Designing a helical minibinder against chorismate mutase

The most distinctive residue of this site on chorismate mutase is a leucine that lies midway along a helical stripe of nonpolar side chains, with charged residues along its edges. The starting binder has 89 residues and lays two helices against the stripe.

Target sequence: MEQPIHTRIDNAVSKLIDTVGEELSHAKQELSQVDDAIAALMSRRATLAFNLEAAKEKHAALHLVTGKQYEDVE

Starting binder: SLEEDRETLEILEDIDREINDLMEEARRKKRAIREALRRFARGGSGGDVDEAEAALYRVKSILSRLERLRRALQRAIEIVRDLIERRAR

Predicted complex (target, then binder):
Amino acid sequence: MEQPIHTRIDNAVSKLIDTVGEELSHAKQELSQVDDAIAALMSRRATLAFNLEAAKEKHAALHLVTGKQYEDVE
Amino acid sequence: SLEEDRETLEILEDIDREINDLMEEARRKKRAIREALRRFARGGSGGDVDEAEAALYRVKSILSRLERLRRALQRAIEIVRDLIERRAR
């Protein structure tokens, strides 16, 4: 049985809405999983920054005591 | 009916706003990952760089899929808007 053209358009739009909703839900879930990865990366970045700053303080303290110059520590 | 078409358009436009909001969120995450990657390139390990690049790839993939989805939705919005205009006149 052939449907009127407006009914076919309505059906196609309704199917698109359902498909988009499903794909959007999956994208939100995937992006949330990226949040976990970002949190881990930010924690490691903060640790690296802290360790670098501590190394700079140690180098400065050694320079003050010894009077010798050292290359900066990474 | 015209009322049904306007309700459909409202739903489509709501979804379009949701997609845009999620794309903006993804772009913020992309920037955060790029910043971490710059730091790791200066002083991190190879493992940290690999993880940052993997996360960046995932976000880029999500953005690409959202962009394609939005284009399909925008075409449907155009169709429904045209139907509304023809029925209103």

That leucine is the target's Leu31, and the stripe runs from Val13 to Leu48. Every structure and every effect on binding described here is computed by a predictive model, and none is measured. Each step mutates the parent sequence, meaning the best binder so far, and is compared with it. Mutations always refer to the binder.

Step 1. E25Q is predicted to be indistinguishable from the parent sequence. Glu25, in the binder's first helix, rests on target Leu31 but lies near the like charge of Asp35. Glutamine removes that charge and keeps no steady contact, so the two effects may cancel. The mutation is not kept.

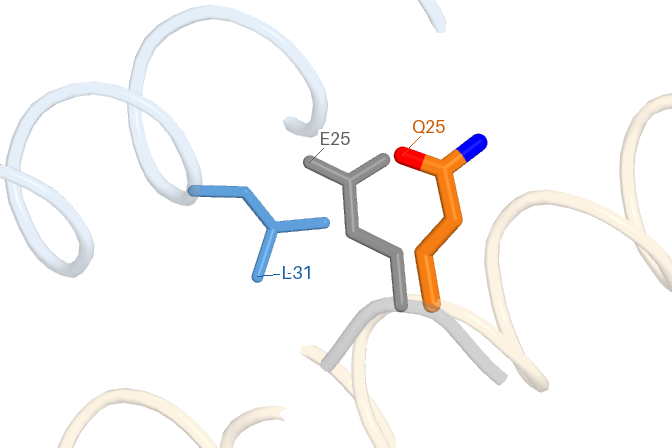
E25Q beside target Leu31, with the old side chain in gray, the new one in orange and the target's residues in blue. Throughout, dashed lines are the polar contacts of just the one model drawn; only those that persist from model to model count as bonds in the text.

Step 2. D48S makes modelled binding no different. In the binder's second helix, Asp48 forms a salt bridge with target Arg44, and serine replaces it with a hydrogen bond. A neutral polar partner seems adequate for this arginine. The parent sequence stands.

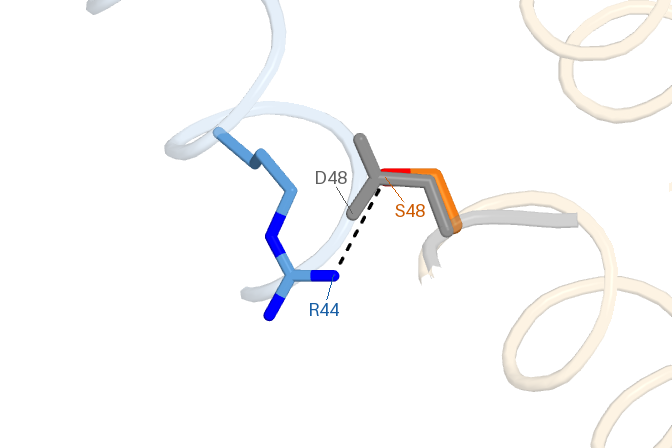
D48S with target Arg44.

Step 3. Against the target, the I62V variant is predicted to perform on par with the parent sequence. Valine is one carbon shorter than isoleucine, yet from the second helix it still lies against target Glu30 and Leu31. The extra carbon appears dispensable, but with nothing gained, Ile62 stays.

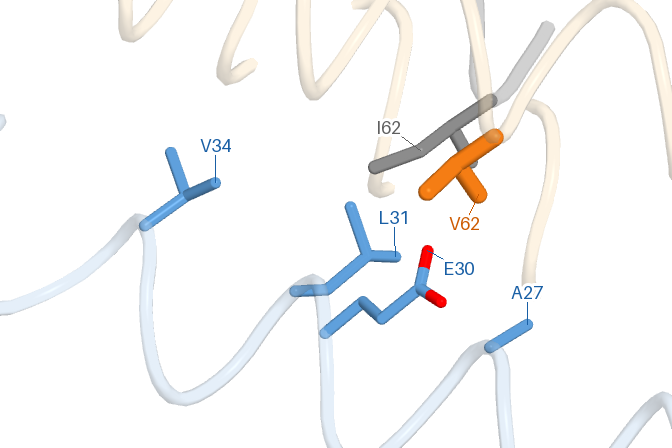
I62V among target Ala27, Glu30, Leu31 and Val34.

Step 4. There is reason to expect that T8I, L22V and E25L together neither strengthen nor weaken binding. All lie in the first helix. Ile8, like the threonine, only grazes target Val13. Val22 keeps target Lys28 and trades Ala27 and Leu31 for Leu24, while Leu25 hardly reaches Leu31. The added nonpolar side chains apparently find little to cover, and the set is dropped.

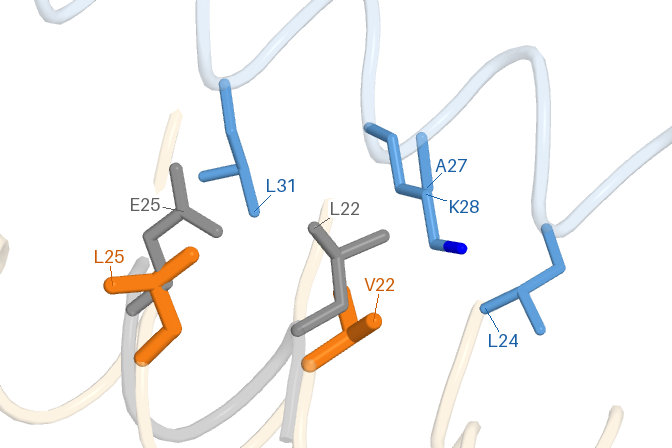
L22V and E25L near target Leu24, Ala27, Lys28 and Leu31.

Step 5. For R39D, the prediction is a gain in affinity. Arg39, late in the binder's first helix, lies against target Arg45, placing two positive groups together. Aspartate keeps the contact and makes a salt bridge, so relief of repulsion and a new attraction could both contribute. Far away, binder Arg87 gains a hydrogen bond to target His6, while Arg58 loses one to target Gln33. This variant becomes the parent sequence.

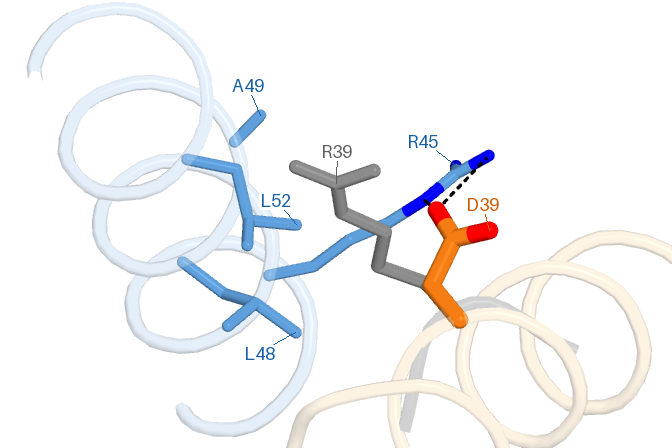
R39D with target Arg45, Leu48, Ala49 and Leu52.

Step 6. R65K probably binds much like the parent sequence, according to the model. Arg65 in the second helix pairs with target Glu30, whereas lysine only brushes Glu23, His26 and Glu30. That salt bridge seems to contribute little, as is common for exposed ion pairs competing with water. The mutation is not adopted.

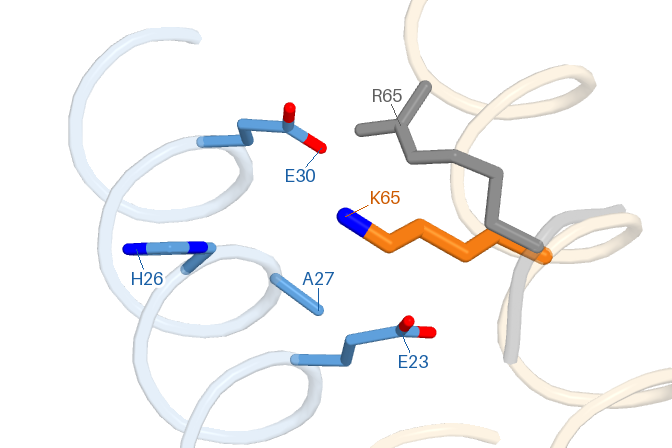
R65K near target Glu23, His26, Ala27 and Glu30.

Step 7. A52Y makes predicted binding weaker. Ala52 in the second helix sits against target Leu41, and tyrosine reaches Ile38 as well. However, binder Phe40 loses Leu41, Lys29 loses Ile38, and the salt bridge from Asp39 to target Arg45 breaks. The ring probably crowds a space that suits a small side chain, displacing its neighbours. Alanine is retained.

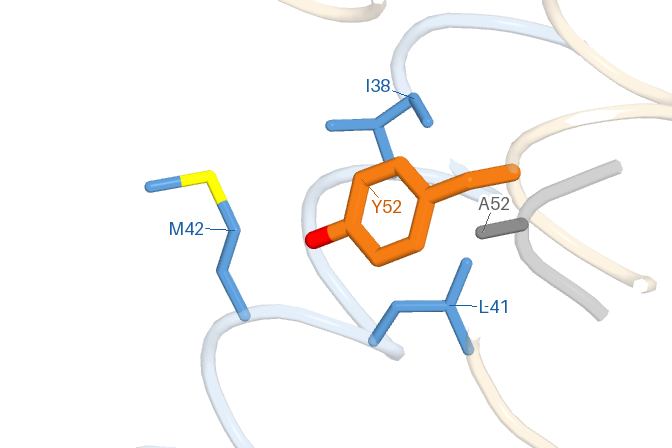
A52Y against target Ile38, Leu41 and Met42.

Step 8. Against the target, the variant with A36L, G43M and R65V is predicted to perform better than the parent sequence. Ala36 and Gly43, toward the end of the first helix, scarcely meet the target. Leu36 now covers target Leu41, Met42 and Arg45, and Met43 reaches Leu48 and Ala49. Val65 gives up the salt bridge to target Glu30 and only skims Glu23. Burial of more nonpolar surface is a plausible explanation, though no mutation can be credited separately. All three enter the parent sequence.

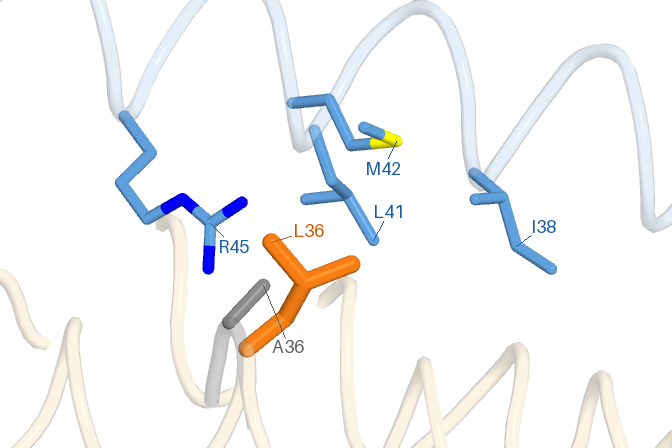
A36L among target Ile38, Leu41, Met42 and Arg45.

Step 9. There is reason to expect that I15L leaves binding strength unchanged. Ile15 in the first helix touches target Ile17, and leucine adds Val20, while binder Arg68 loses a salt bridge to target Glu23. Either isomer seems to suit this nonpolar patch, and Ile15 remains.

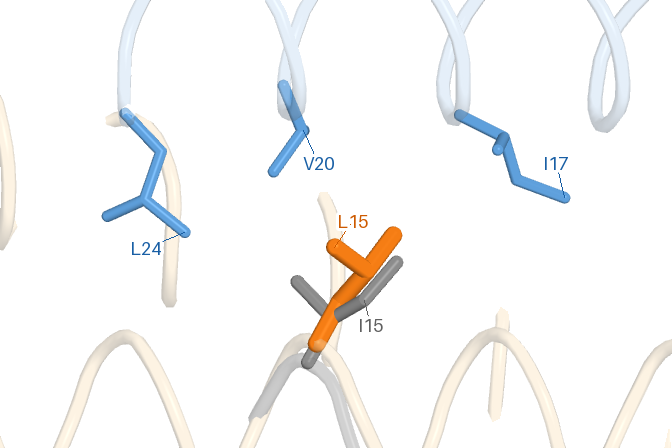
I15L with target Ile17, Val20 and Leu24.

Step 10. For L69A, the prediction is no change in affinity. Leu69 in the second helix leans on target Glu23, which alanine hardly reaches. Binder Val65 takes up contact with Glu23 and Leu66 meets target Ala27, so neighbours may compensate. The parent sequence is unchanged.

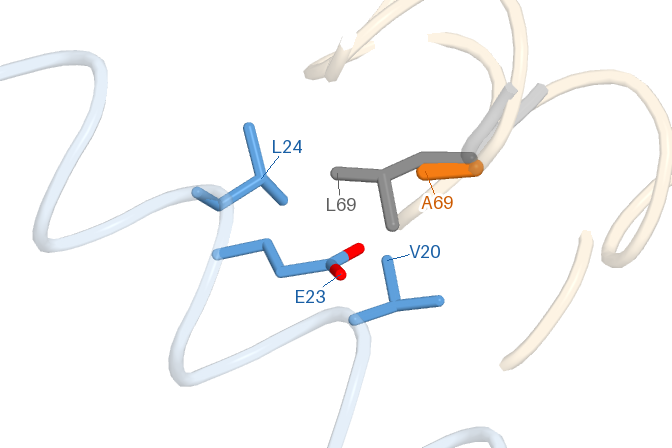
L69A near target Val20, Glu23 and Leu24.

Step 11. V59F probably binds more loosely than the parent sequence, according to the model. Val59 in the second helix rests on target Val34, and phenylalanine spreads onto Leu31 and Ile38 too. Yet binder Ala26 loses Leu31, and distant Arg87 leaves target His6. As in step 7, a large ring may disturb the seating of the helices even while it touches more residues. Valine stays.

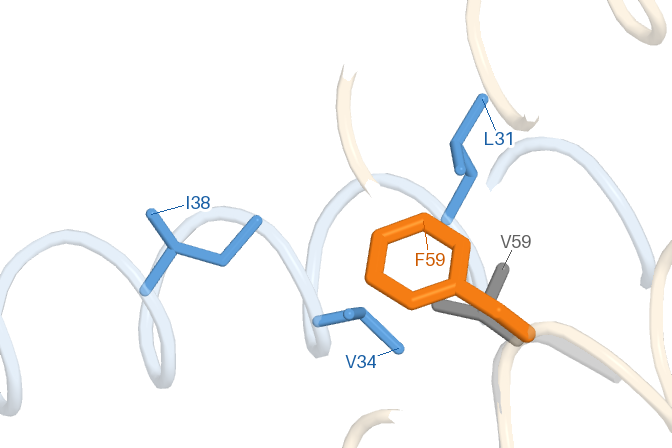
V59F against target Leu31, Val34 and Ile38.

Step 12. Combining I15L, E25Q and D48S makes modelled binding no different. Leu15 again adds target Val20, Gln25 only grazes Leu31, and Ser48 exchanges the salt bridge to Arg44 for a hydrogen bond. Binder Glu51 now pairs with that arginine, perhaps standing in for Asp48. Mutations that are neutral singly show no hidden benefit together here, and none is kept.

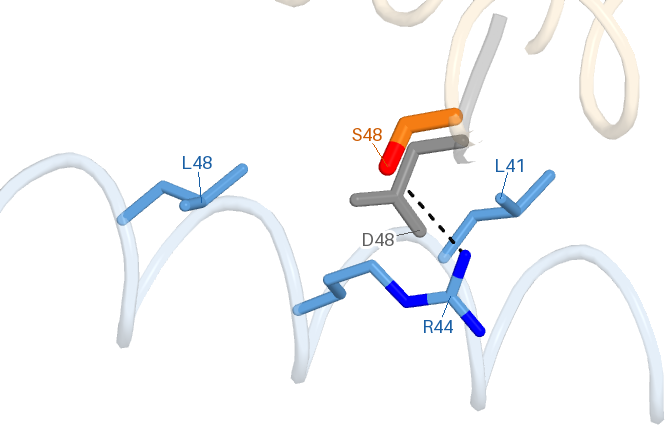
D48S with target Leu41, Arg44 and Leu48.

Step 13. Against the target, the variant with D5Y, E25Q and K29A is predicted to perform on par with the parent sequence. In the first helix, Tyr5 and Gln25 remove negative charges near target Asp10 and Asp35, but make only glancing contacts. Ala29 gives up the lysine's salt bridge to Asp35 and its packing against Leu31 and Ile38. Reduced repulsion may offset these losses, or all may be minor. The set is not carried forward.

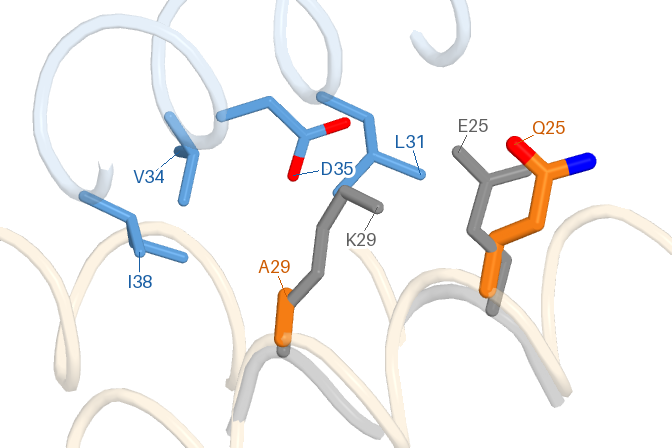
K29A and E25Q near target Leu31, Val34, Asp35 and Ile38.

Step 14. There is reason to expect that E78R makes binding neither stronger nor weaker. Neither side chain at this second-helix position holds a steady contact with the target, which presumably explains why reversing the charge matters so little. Glu78 is retained.

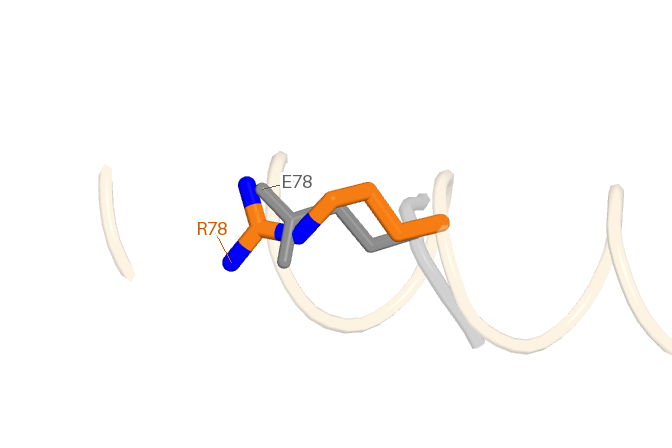
E78R, with no target residue close enough to be drawn.

Step 15. For E18K, I19A and A55V together, the prediction is unchanged affinity. In the first helix, Lys18 loses the glutamate's salt bridge to target Lys28 and most of its contact with Leu24, while Ala19 still touches Leu24 as isoleucine does. In the second, Val55 settles against target Ala37 and Leu41, where alanine only skims Ala37. The new packing may balance the lost ion pair. The parent sequence stands.

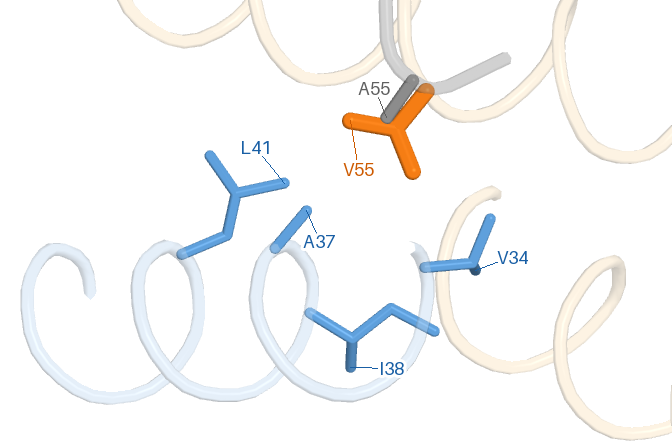
A55V among target Val34, Ala37, Ile38 and Leu41.

Step 16. The variant with E25A, D39F and D48E is predicted to be indistinguishable from the parent sequence. Ala25 leaves both target Leu31 and the repulsive Asp35. Phe39 forfeits the salt bridge to target Arg45 but lies against that residue and Leu48. Glu48 keeps the pairing with target Arg44 and adds Leu41. Position 39 therefore need not be acidic in this combination, suggesting that step 5 owes something simply to removing arginine. These mutations are set aside.

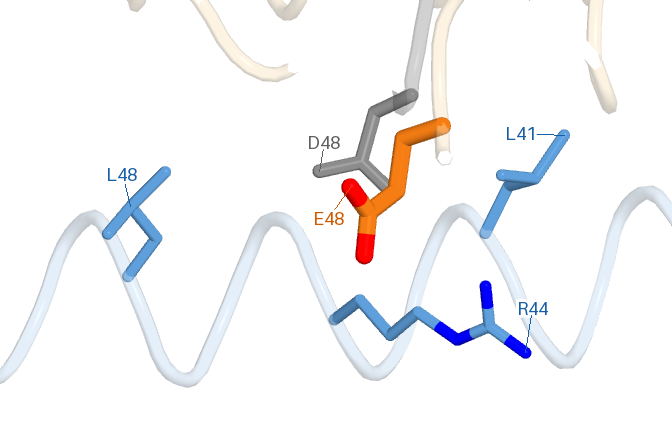
D48E with target Leu41, Arg44 and Leu48.

Step 17. E35Q makes predicted binding no different. Glutamate and glutamine at this first-helix position both only brush target Arg45. Unlike Asp39, binder Glu35 forms no salt bridge there, so its charge probably counts for little. The mutation is not kept.

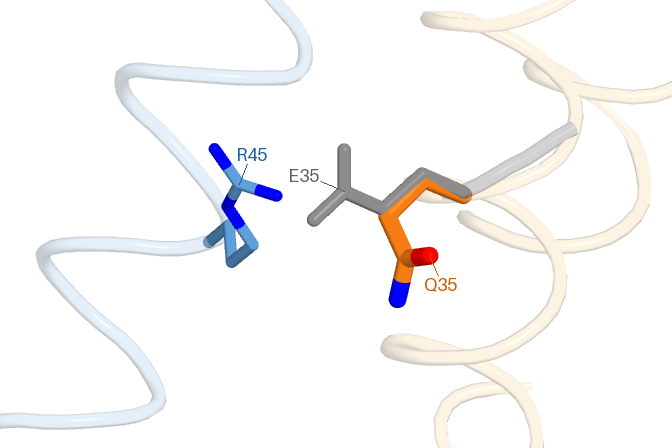
E35Q near target Arg45.

Step 18. Against the target, the variant with I33S, R86A and R87A is predicted to match the parent sequence. Ser33 in the first helix largely loses the isoleucine's contact with target Ile38. At the end of the second helix, position 86 has no steady contact either way, and Ala87 gives up the hydrogen bond to target His6. Binder Asp5 bonds to His6 instead, which may compensate. The parent sequence remains.

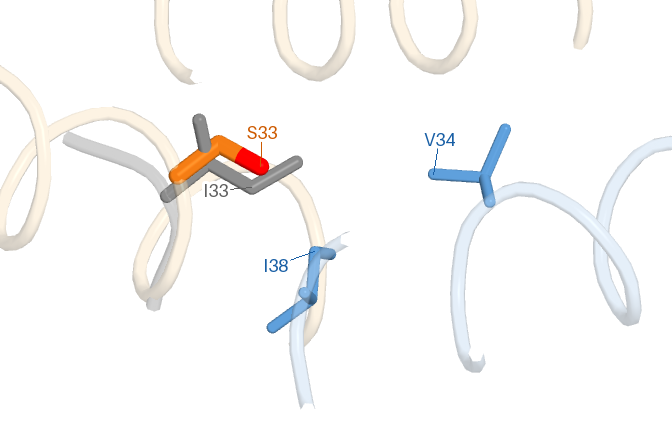
I33S near target Val34 and Ile38.

Step 19. There is reason to expect that L22K, E35Y and L69F together leave binding strength as it is. Lys22 keeps target Lys28 and Leu31 and trades Ala27 for Leu24, its hydrocarbon stem probably substituting for leucine. Tyr35 finds no steady partner. Phe69 extends from target Glu23 to Thr19 and Val20, so a ring can be accommodated here, without apparent benefit. The set is not adopted.

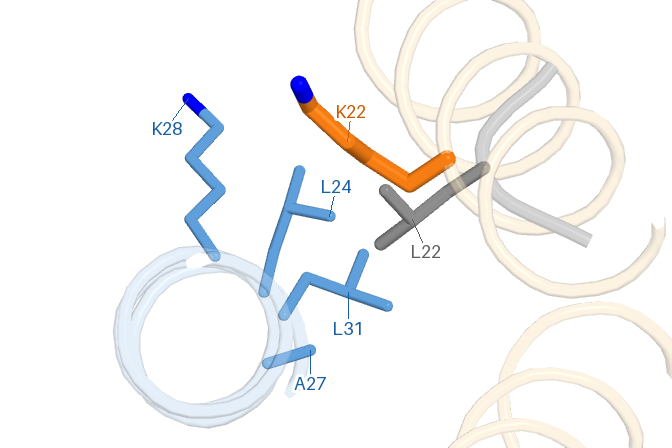
L22K among target Leu24, Ala27, Lys28 and Leu31.

The best design overall is the one from step 8, carrying A36L, R39D, G43M and R65V. It is predicted to bind far better than the starting binder, and the model is confident of its interface.

Final binder: SLEEDRETLEILEDIDREINDLMEEARRKKRAIRELLRDFARMGSGGDVDEAEAALYRVKSILSVLERLRRALQRAIEIVRDLIERRAR

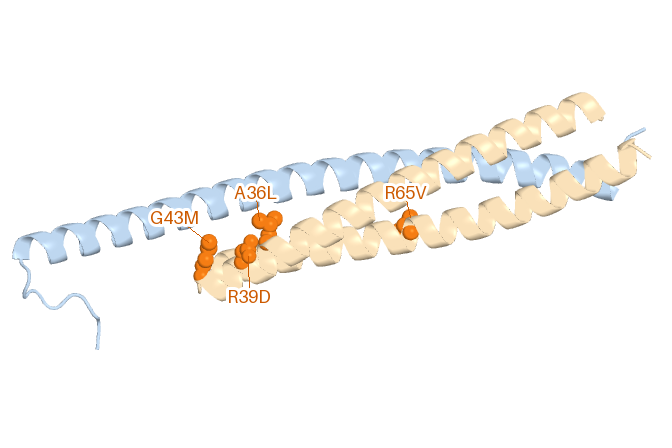
The whole final complex, with the target in pale blue, the binder in pale orange and the side chains that differ from the start as orange spheres.

The predictions favor a binder that covers the target's nonpolar stripe right to its far end. Binder Ile11, Leu12 and Ile15 meet target Ile17, while Leu22, Ala26, Val59 and Ile62 surround the central Leu31 and Val34. Aliphatic side chains suit these positions, with some freedom at 15, 22 and 62. Both predicted gains involve mutations facing the target's stretch from Leu41 to Ala49. There the favored arrangement is sizeable nonpolar side chains at binder positions 36, 40 and 43, with aspartate at 39 opposite target Arg45, although phenylalanine at 39 is tolerated in one combination.

The predictions disfavor arginine at binder position 39 and aromatic rings at 52 and 59, where small side chains fit better. The salt bridges to target Glu23, Lys28, Glu30, Asp35 and Arg44 can each be altered or lost without a net predicted cost in the variants tried. What this target appears to want is fuller nonpolar coverage where there is room, no positive charge facing Arg45, and compact side chains where the helices already sit close.